Side-chain swaps in a minibinder against a Vibrio DUF1643 protein

The target was a DUF1643 domain-containing protein from Vibrio, possibly one domain of it: MKVQKASSVVKTTSSRSSCGKFRFLLTKYWEAKSETKPRGLFICENPSIADELKYDQTLANITTLAVMWGWSGFELVNVHPSYSSDPKKIQPSQEAEEINSKFIDKAVARHSLIVIATGKGYIRVVNKIIKNYPDKKYLCIANNADGSGRHPSRLTIENYPKPELYKKAIS

The starting binder was: SDYEFTEEDEELFEEFLKKVGREDLLDKSDELLNFFFAYIKGDEDVVISNAKFPTLTPVELVDLMFLFEDFVKANQ

The predicted pose of the binder on its target:
Amino acid sequence: MKVQKASSVVKTTSSRSSCGKFRFLLTKYWEAKSETKPRGLFICENPSIADELKYDQTLANITTLAVMWGWSGFELVNVHPSYSSDPKKIQPSQEAEEINSKFIDKAVARHSLIVIATGKGYIRVVNKIIKNYPDKKYLCIANNADGSGRHPSRLTIENYPKPELYKKAIS
Amino acid sequence: SDYEFTEEDEELFEEFLKKVGREDLLDKSDELLNFFFAYIKGDEDVVISNAKFPTLTPVELVDLMFLFEDFVKANQ
């Protein structure tokens, strides 16, 4: 039996508030973008603990999905910029929400592949994005019964070897 | 982080500031350009802070950053 040696390089960066309470963008890539190895944008609910060094379950699952789908990397934005690890410590901020909206707009504009992964309860926000950017390809991990896109937490990853078309974007 | 940028980059940024009506920022132009390039180059973490730019709110800083990104693309 022969042992093979392998290595890889992953670059992760983030855009955050100075106070440490908000994350607006996370970028992670491990290969050069190409026609067969695309990159895309995930739109989720809100960050938990992940940044450029720390991982959470959501980021770990997105990374694995993107690798399984044959992508070269991804960007991640959230409907809400507040970290959610302690709900009593979530502080609403109109300033942070405004900055977050600008990061979402720039990220959506930057990508042709958009994964709707907010979970339930955000259909109106998602519909507004789709209306403003109708020329993008909208995907999801899975379509939920209420028309939302499955959130990446608590997945059996092997069940999602390919992204689905987000049905609400095509109706 | 400090980026090495050309006189052309500095002139372009000063032109941008004048075009968006922010000549009041010319005395901080090198610091602003360095901050914006941290985002535009896409290879560093970005901490959104107006601590070095007290005449700007964090929202205004992000607005200018994205406007400058668009301005740079239009001049390529």
């Amino acid at each position: 039996m022969k042992v093979q040696k392998a290595s890889s390089v992953v670059k992760t960066t983030s855009s955050r508030s100075s106070c440490g309470k908000f994350r607006f963008l996370l970028t992670k890539y491990w290969e050069a973008k190409s026609e067969t190895k695309p990159r895309g944008l995930f739109i989720c609910e809100n960050p938990s603990i992940a940044d450029e060094l720390k991982y959470d379950q959501t980021l770990a699952n997105i990374t694995t999905l993107a690798v399984m789908w044959g992508w070269s990397g991804f960007e991640l934005v959230n409907v809400h910029p507040s970290y959610s690890s302690d709900p009593k410590k979530i502080q609403p901020s109109q300033e942070a929400e405004e900055i977050n909206s600008k990061f979402i707009d720039k990220a959506v504009a930057r990508h042709s592949l958009i994964v709707i992964a907010t979970g339930k309860g955000y259909i109106r926000v998602v519909n507004k994005i789709i209306k403003n950017y109708p020329d993008k390809k909208y995907l999801c991990i899975a379509n939920n019964a209420d028309g939302s896109g499955r959130h990446p937490s608590r997945l059996t990853i092997e069940n999602y070897p390919k992204p689905e078309l987000y049905k609400k974007a095509i109706s | 982080s400090d980026y090495e940028f050309t006189e052309e980059d500095e002139e372009l940024f000063e032109e941008f500031l004048k075009k968006v009506g922010r000549e009041d920022l010319l005395d901080k132009s090198d610091e602003l350009l360095n901050f914006f390039f941290a985002y535009i180059k896409g290879d560093e973490d970005v901490v959104i802070s107006n601590a070095k730019f007290p005449t700007l709110t964090p929202v205004e800083l992000v607005d200018l950053m994205f406007l400058f990104e668009d301005f740079v693309k239009a001049n390529q």

All structures and binding effects described here came from computational prediction, and none from experiment.

The first mutant combined p.Asp45Glu and p.Met65Ser. The binder's Asp45 hydrogen-bonded to the backbone of target Ser14 and lay against the like-charged target Glu52, while Met65 grazed target Phe103. The pair was predicted to be tolerated. Glu45 formed a salt bridge with target Arg16 and Ser65 made no lasting contact, so gains and losses may have cancelled. The starting design remained the parent sequence.

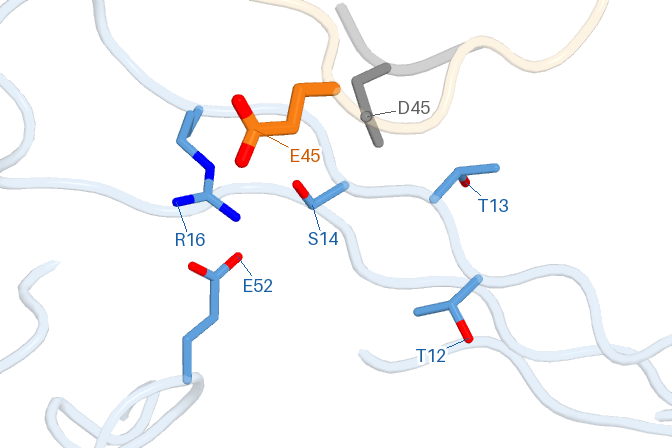
The p.Asp45Glu swap near target Ser14, Arg16 and Glu52, with the old side chain gray, the new one orange and target residues blue. Throughout, dashed lines are the polar contacts of just the one model drawn; the text counts only contacts that most of the models share.

Next came p.Lys41Ser, at a helical position without steady target contact, and p.Pro58His, where proline rested on target Glu95. Computed binding went up sharply, and this became the parent sequence. His58 kept the packing and added a hydrogen bond to Glu95, which proline cannot donate, while Ser41 made no steady contact. Elsewhere, binder Glu69 paired with target Arg110 and Asp45 left target Glu52. These changes plausibly helped, though neither swap was tested alone.

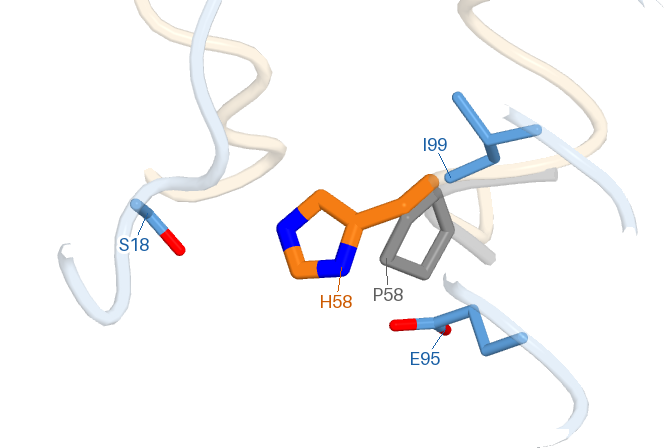
The p.Pro58His swap beside target Glu95 and Ile99.

The swaps p.Tyr39Trp and p.Val59Leu replaced a hydrogen-bond partner of target Arg110 and a valine packed against target Glu98 and Ile99. The mutant ranked level with the parent sequence, which was retained. Trp39 settled on target Leu25 and Phe103, and Leu59 additionally reached target Glu95 and Lys102, but His58 lost Glu95. Extra packing apparently made up for the missing hydrogen bonds.

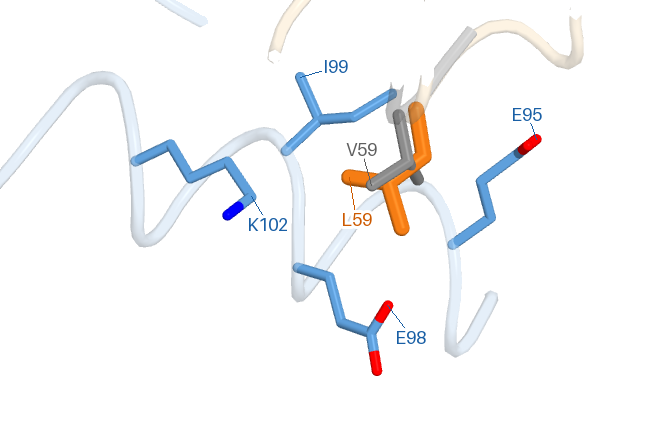
The p.Val59Leu swap among target Glu95, Glu98, Ile99 and Lys102.

With p.Asp43Ile came p.Val47Asn. Loop residue Asp43 had hydrogen-bonded to target Lys11 and Tyr29, and Val47, on the binder's strand, had packed against target Ser18. Together they were predicted to be very damaging. Ile43 only brushed Lys11, and Asn47 only skimmed target Arg16 through Ser18. Either the lost hydrogen bonds or the loss of a strand-favoring valine could have been responsible.

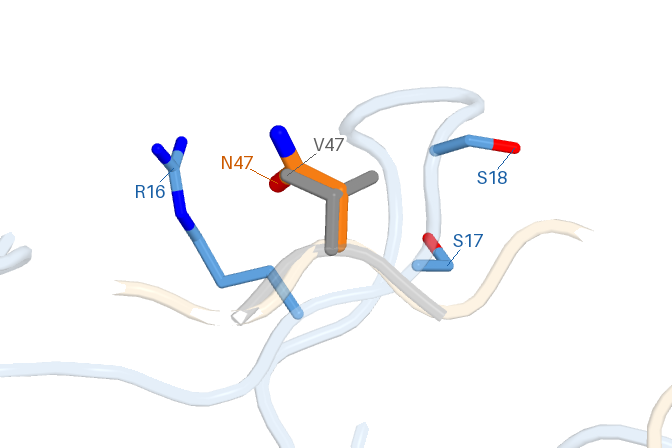
The p.Val47Asn swap opposite target Arg16, Ser17 and Ser18.

Another mutant joined p.Tyr39Trp, again removing the partner of target Arg110, to p.Ile48Asn. Ile48 paired backbone to backbone with target Arg16 and Ser18 and leaned on target Phe24. It ranked far lower, and could not be placed reliably on the target. Since Trp39 had been tolerated earlier, the likelier cause was polar Asn48 facing an aromatic surface.

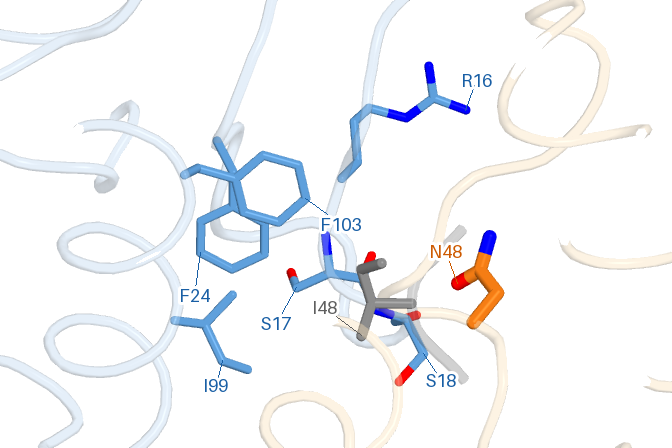
The p.Ile48Asn swap near target Arg16, Ser18 and Phe24, superimposed on the parent's pose.

Then p.Tyr39Val altered the same tyrosine, alongside p.Gly42Ala at a loop glycine that hardly reached target Thr13 and Tyr29. The combination was predicted to weaken binding. Ala42 gained a backbone hydrogen bond to target Thr13 and packed on target Thr27. Val39 touched target Phe103, but Ile48 lost its backbone bond to target Ser18. Valine was perhaps too small to compensate for the Arg110 bond as tryptophan seemed to.

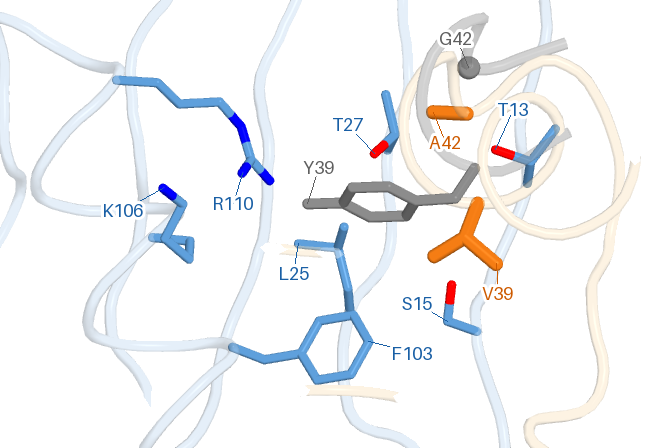
The p.Tyr39Val and p.Gly42Ala swaps near target Thr13, Thr27, Phe103 and Arg110.

The loosely placed glycine was changed again by p.Gly42Ala, now with p.Leu12Phe at a first-helix position lacking steady target contact. This mutant was predicted to bind more tightly and became the parent sequence. Phe12 reached target Met1, and Ala42 again packed on target Thr27. Both added nonpolar contact, so the credit could not be divided, but the result pointed to Val39 as the previous mutant's liability.

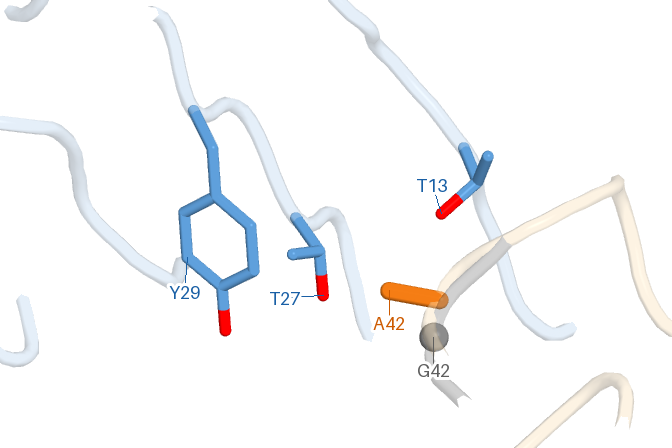
The p.Gly42Ala swap beside target Thr13, Thr27 and Tyr29.

The pair p.Tyr39Phe and p.Val62Ala removed the hydroxyl that bonded to target Arg110 and shortened a valine seated among target Ile99, Lys102 and Phe103. Computed binding went down steeply. Phe39 lay on Phe103, Ala62 retained only Ile99, and binder Glu69 lost its hold on target Lys106 and Arg110. Thinner packing and lost polar links probably loosened the binder's third helix.

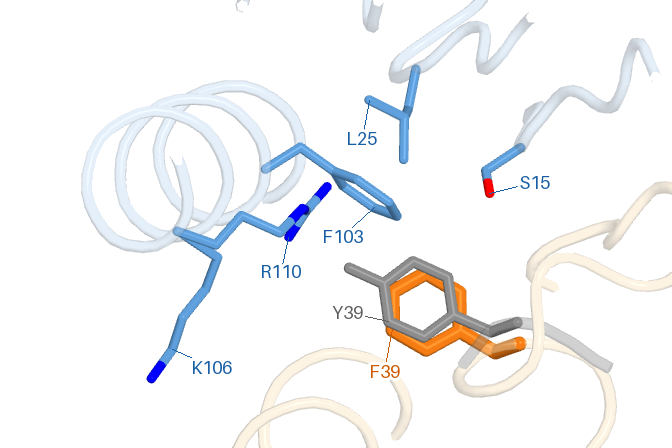
The p.Tyr39Phe swap near target Leu25, Phe103 and Arg110.

In p.Asp9Glu and p.Glu44Asp, the original acids barely reached target Met1 and Thr13, respectively. Predicted binding was essentially unchanged, and the parent sequence stayed. Glu9 had no persistent contact and Asp44 still grazed Thr13, as might be expected of conservative swaps at the rim.

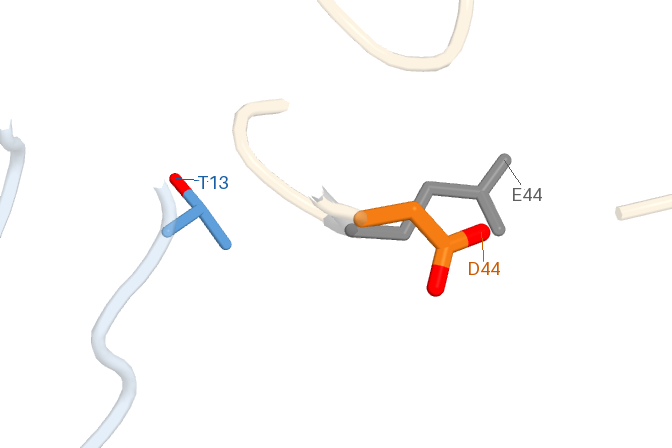
The p.Glu44Asp swap beside target Thr13.

On the third helix, p.His58Asp replaced the hydrogen-bond partner of target Glu95, while p.Val59Ile enlarged a residue lying on target Glu98, Ile99 and Lys102. The mutant was predicted to be tolerated, but did not displace the parent sequence. Asp58 put like charge near Glu95, whereas Ile59 packed on Glu95, Glu98 and Ile99, and Ile48 picked up target Phe103. Packing may have offset the repulsion; evidently the histidine's hydrogen bond was dispensable in this setting.

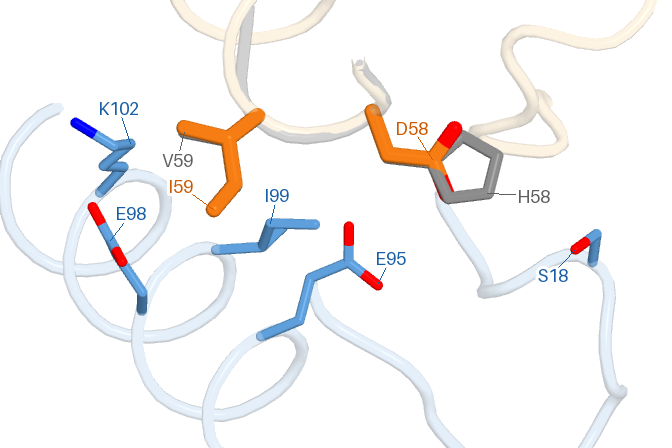
The p.His58Asp and p.Val59Ile swaps facing target Glu95, Glu98, Ile99 and Lys102.

Both valines on that helical face were changed by p.Val59Asn and p.Val62Met; between them they had covered target Glu98, Ile99, Lys102 and Phe103. The swaps were predicted to weaken binding greatly, and no dependable bound arrangement emerged. Asparagine may have been too polar beside Ile99, or methionine too long for the space between the helices.

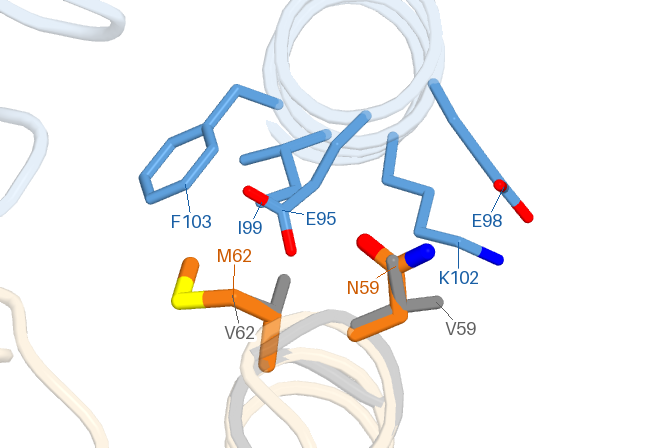
The p.Val59Asn and p.Val62Met swaps near target Ile99, Lys102 and Phe103, overlaid on the parent's pose.

The next mutant carried p.Asp45Ser, at the aspartate bonded to the backbone of target Ser14, and p.Val59Glu, at the valine against target Glu98, Ile99 and Lys102. It ranked much lower, with its position on the target uncertain. Glutamate would bring charge against Ile99 and close to the acidic Glu98, a plausible cost given that only nonpolar replacements had been tolerated at 59. Ser45 might also have contributed.

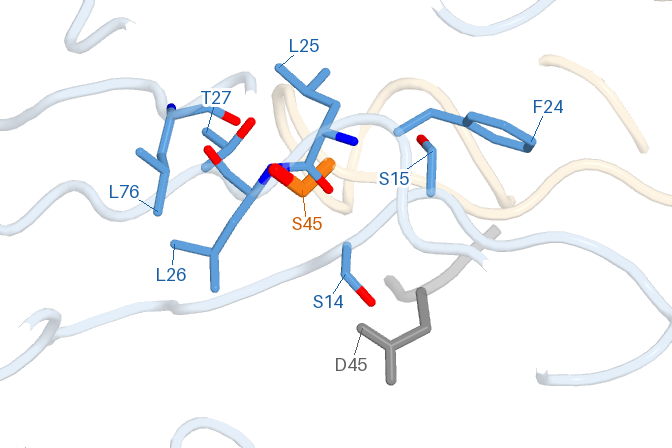
The p.Asp45Ser swap near target Ser14 and Ser15, shown on the parent's pose.

The swap p.Asp45Glu returned, altering the same link to target Ser14, together with p.Val47Gln at the valine resting on target Ser18. This mutant was predicted to bind far more weakly. Glu45 packed on Ser14 and again formed a salt bridge with target Arg16, but Gln47 scarcely met Arg16 or Ser18. As Glu45 had been tolerated before, suspicion fell on the loss of valine, whose branched shape suits a strand.

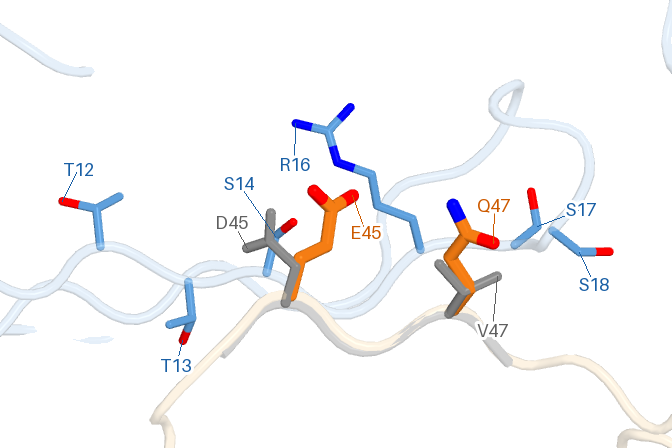
The p.Asp45Glu and p.Val47Gln swaps along target Ser14, Arg16 and Ser18.

Then p.Asp45His accompanied p.Ile48Asn, changing the partner of target Ser14 and the strand residue that met target Arg16, Ser18 and Phe24. The pair was predicted to be severely damaging, and gave no trustworthy complex. That echoed the earlier Asn48 mutant and suggested a need for nonpolar packing there, although the effect of His45 could not be separated.

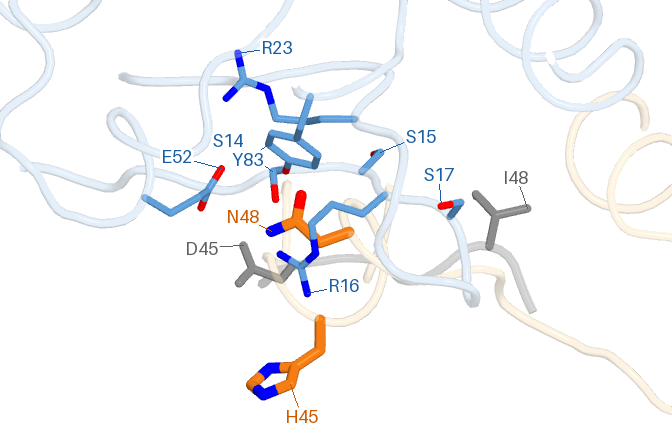
The p.Asp45His and p.Ile48Asn swaps near target Ser14, Arg16 and Glu52, laid onto the parent's pose.

With p.Asp9Thr and p.Val46Leu, the swaps fell on an aspartate grazing target Met1 and a strand valine that paired with the backbone of target Ser14 and Arg16 and packed on target Ser15. Computed binding went down. Thr9 made no steady contact and Leu46 kept the valine's interactions, so the contacts did not explain the drop. Leucine's weaker preference for strands was one possibility.

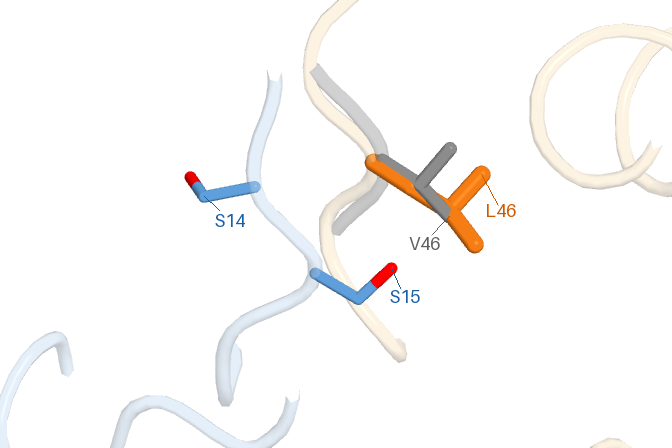
The p.Val46Leu swap against target Ser14 and Ser15.

The swap p.Val46Gly stripped the side chain that lay on target Ser15, while p.Phe68Tyr added a hydroxyl to a ring packed on target Met1. The mutant ranked far lower and had no well-defined binding mode. Glycine probably made the pairing strand too flexible, though a penalty from Tyr68 could not be excluded.

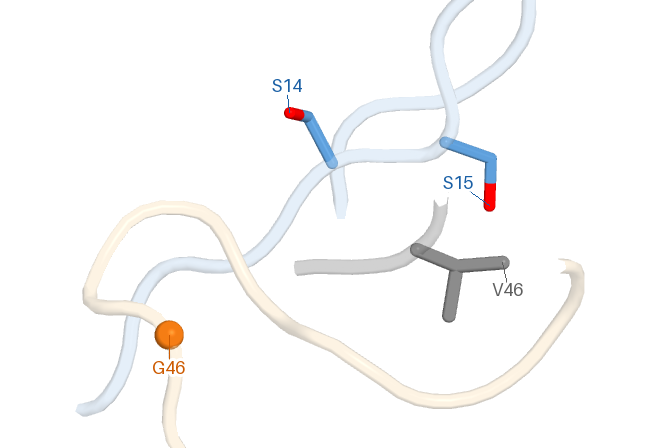
The p.Val46Gly swap beside target Ser14 and Ser15, superimposed on the parent's pose.

The best design was therefore the parent sequence carrying p.Leu12Phe, p.Lys41Ser, p.Gly42Ala and p.Pro58His. It had a confidently modelled interface and was predicted to bind far more tightly than the start: SDYEFTEEDEEFFEEFLKKVGREDLLDKSDELLNFFFAYISADEDVVISNAKFPTLTHVELVDLMFLFEDFVKANQ

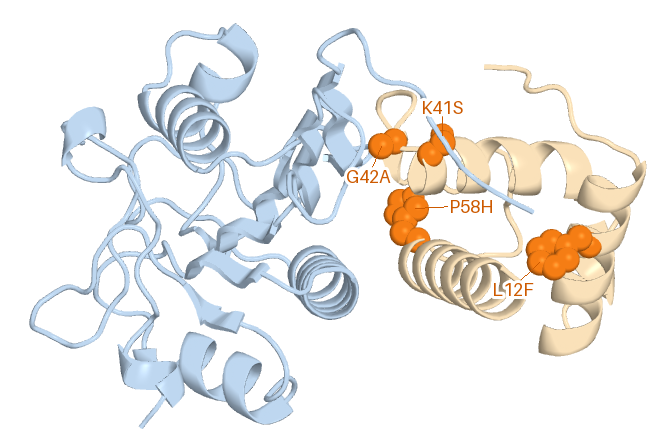
The final complex, with the target pale blue, the binder pale orange and side chains differing from the start as orange spheres.

For this target, the predictions favored a binder strand paired with the target's Ser14 to Ser18, using branched, nonpolar Val46, Val47 and Ile48, the last against target Phe24. Beside it they favored a helix presenting aliphatic side chains to target Ile99: valine, leucine or isoleucine at 59, and valine at 62. Binder Phe66 covered target Phe103, while Asp63, Asp70 and Glu69 matched target Lys102, Lys106 and Arg110, respectively, although none of these binder positions was varied.

Around that core, the predictions favored tyrosine or tryptophan at binder position 39, Asp43 near target Lys11 and an acid at 45. The improved designs brought His58 to target Glu95, Ala42 to target Thr27 and Phe12 to target Met1, each as part of a pair of swaps. With the same caveat about pairing, the predictions argued against amides at 47 or 48, glycine or leucine at 46, polar residues at 59, valine at 39, and shortening or lengthening Val62.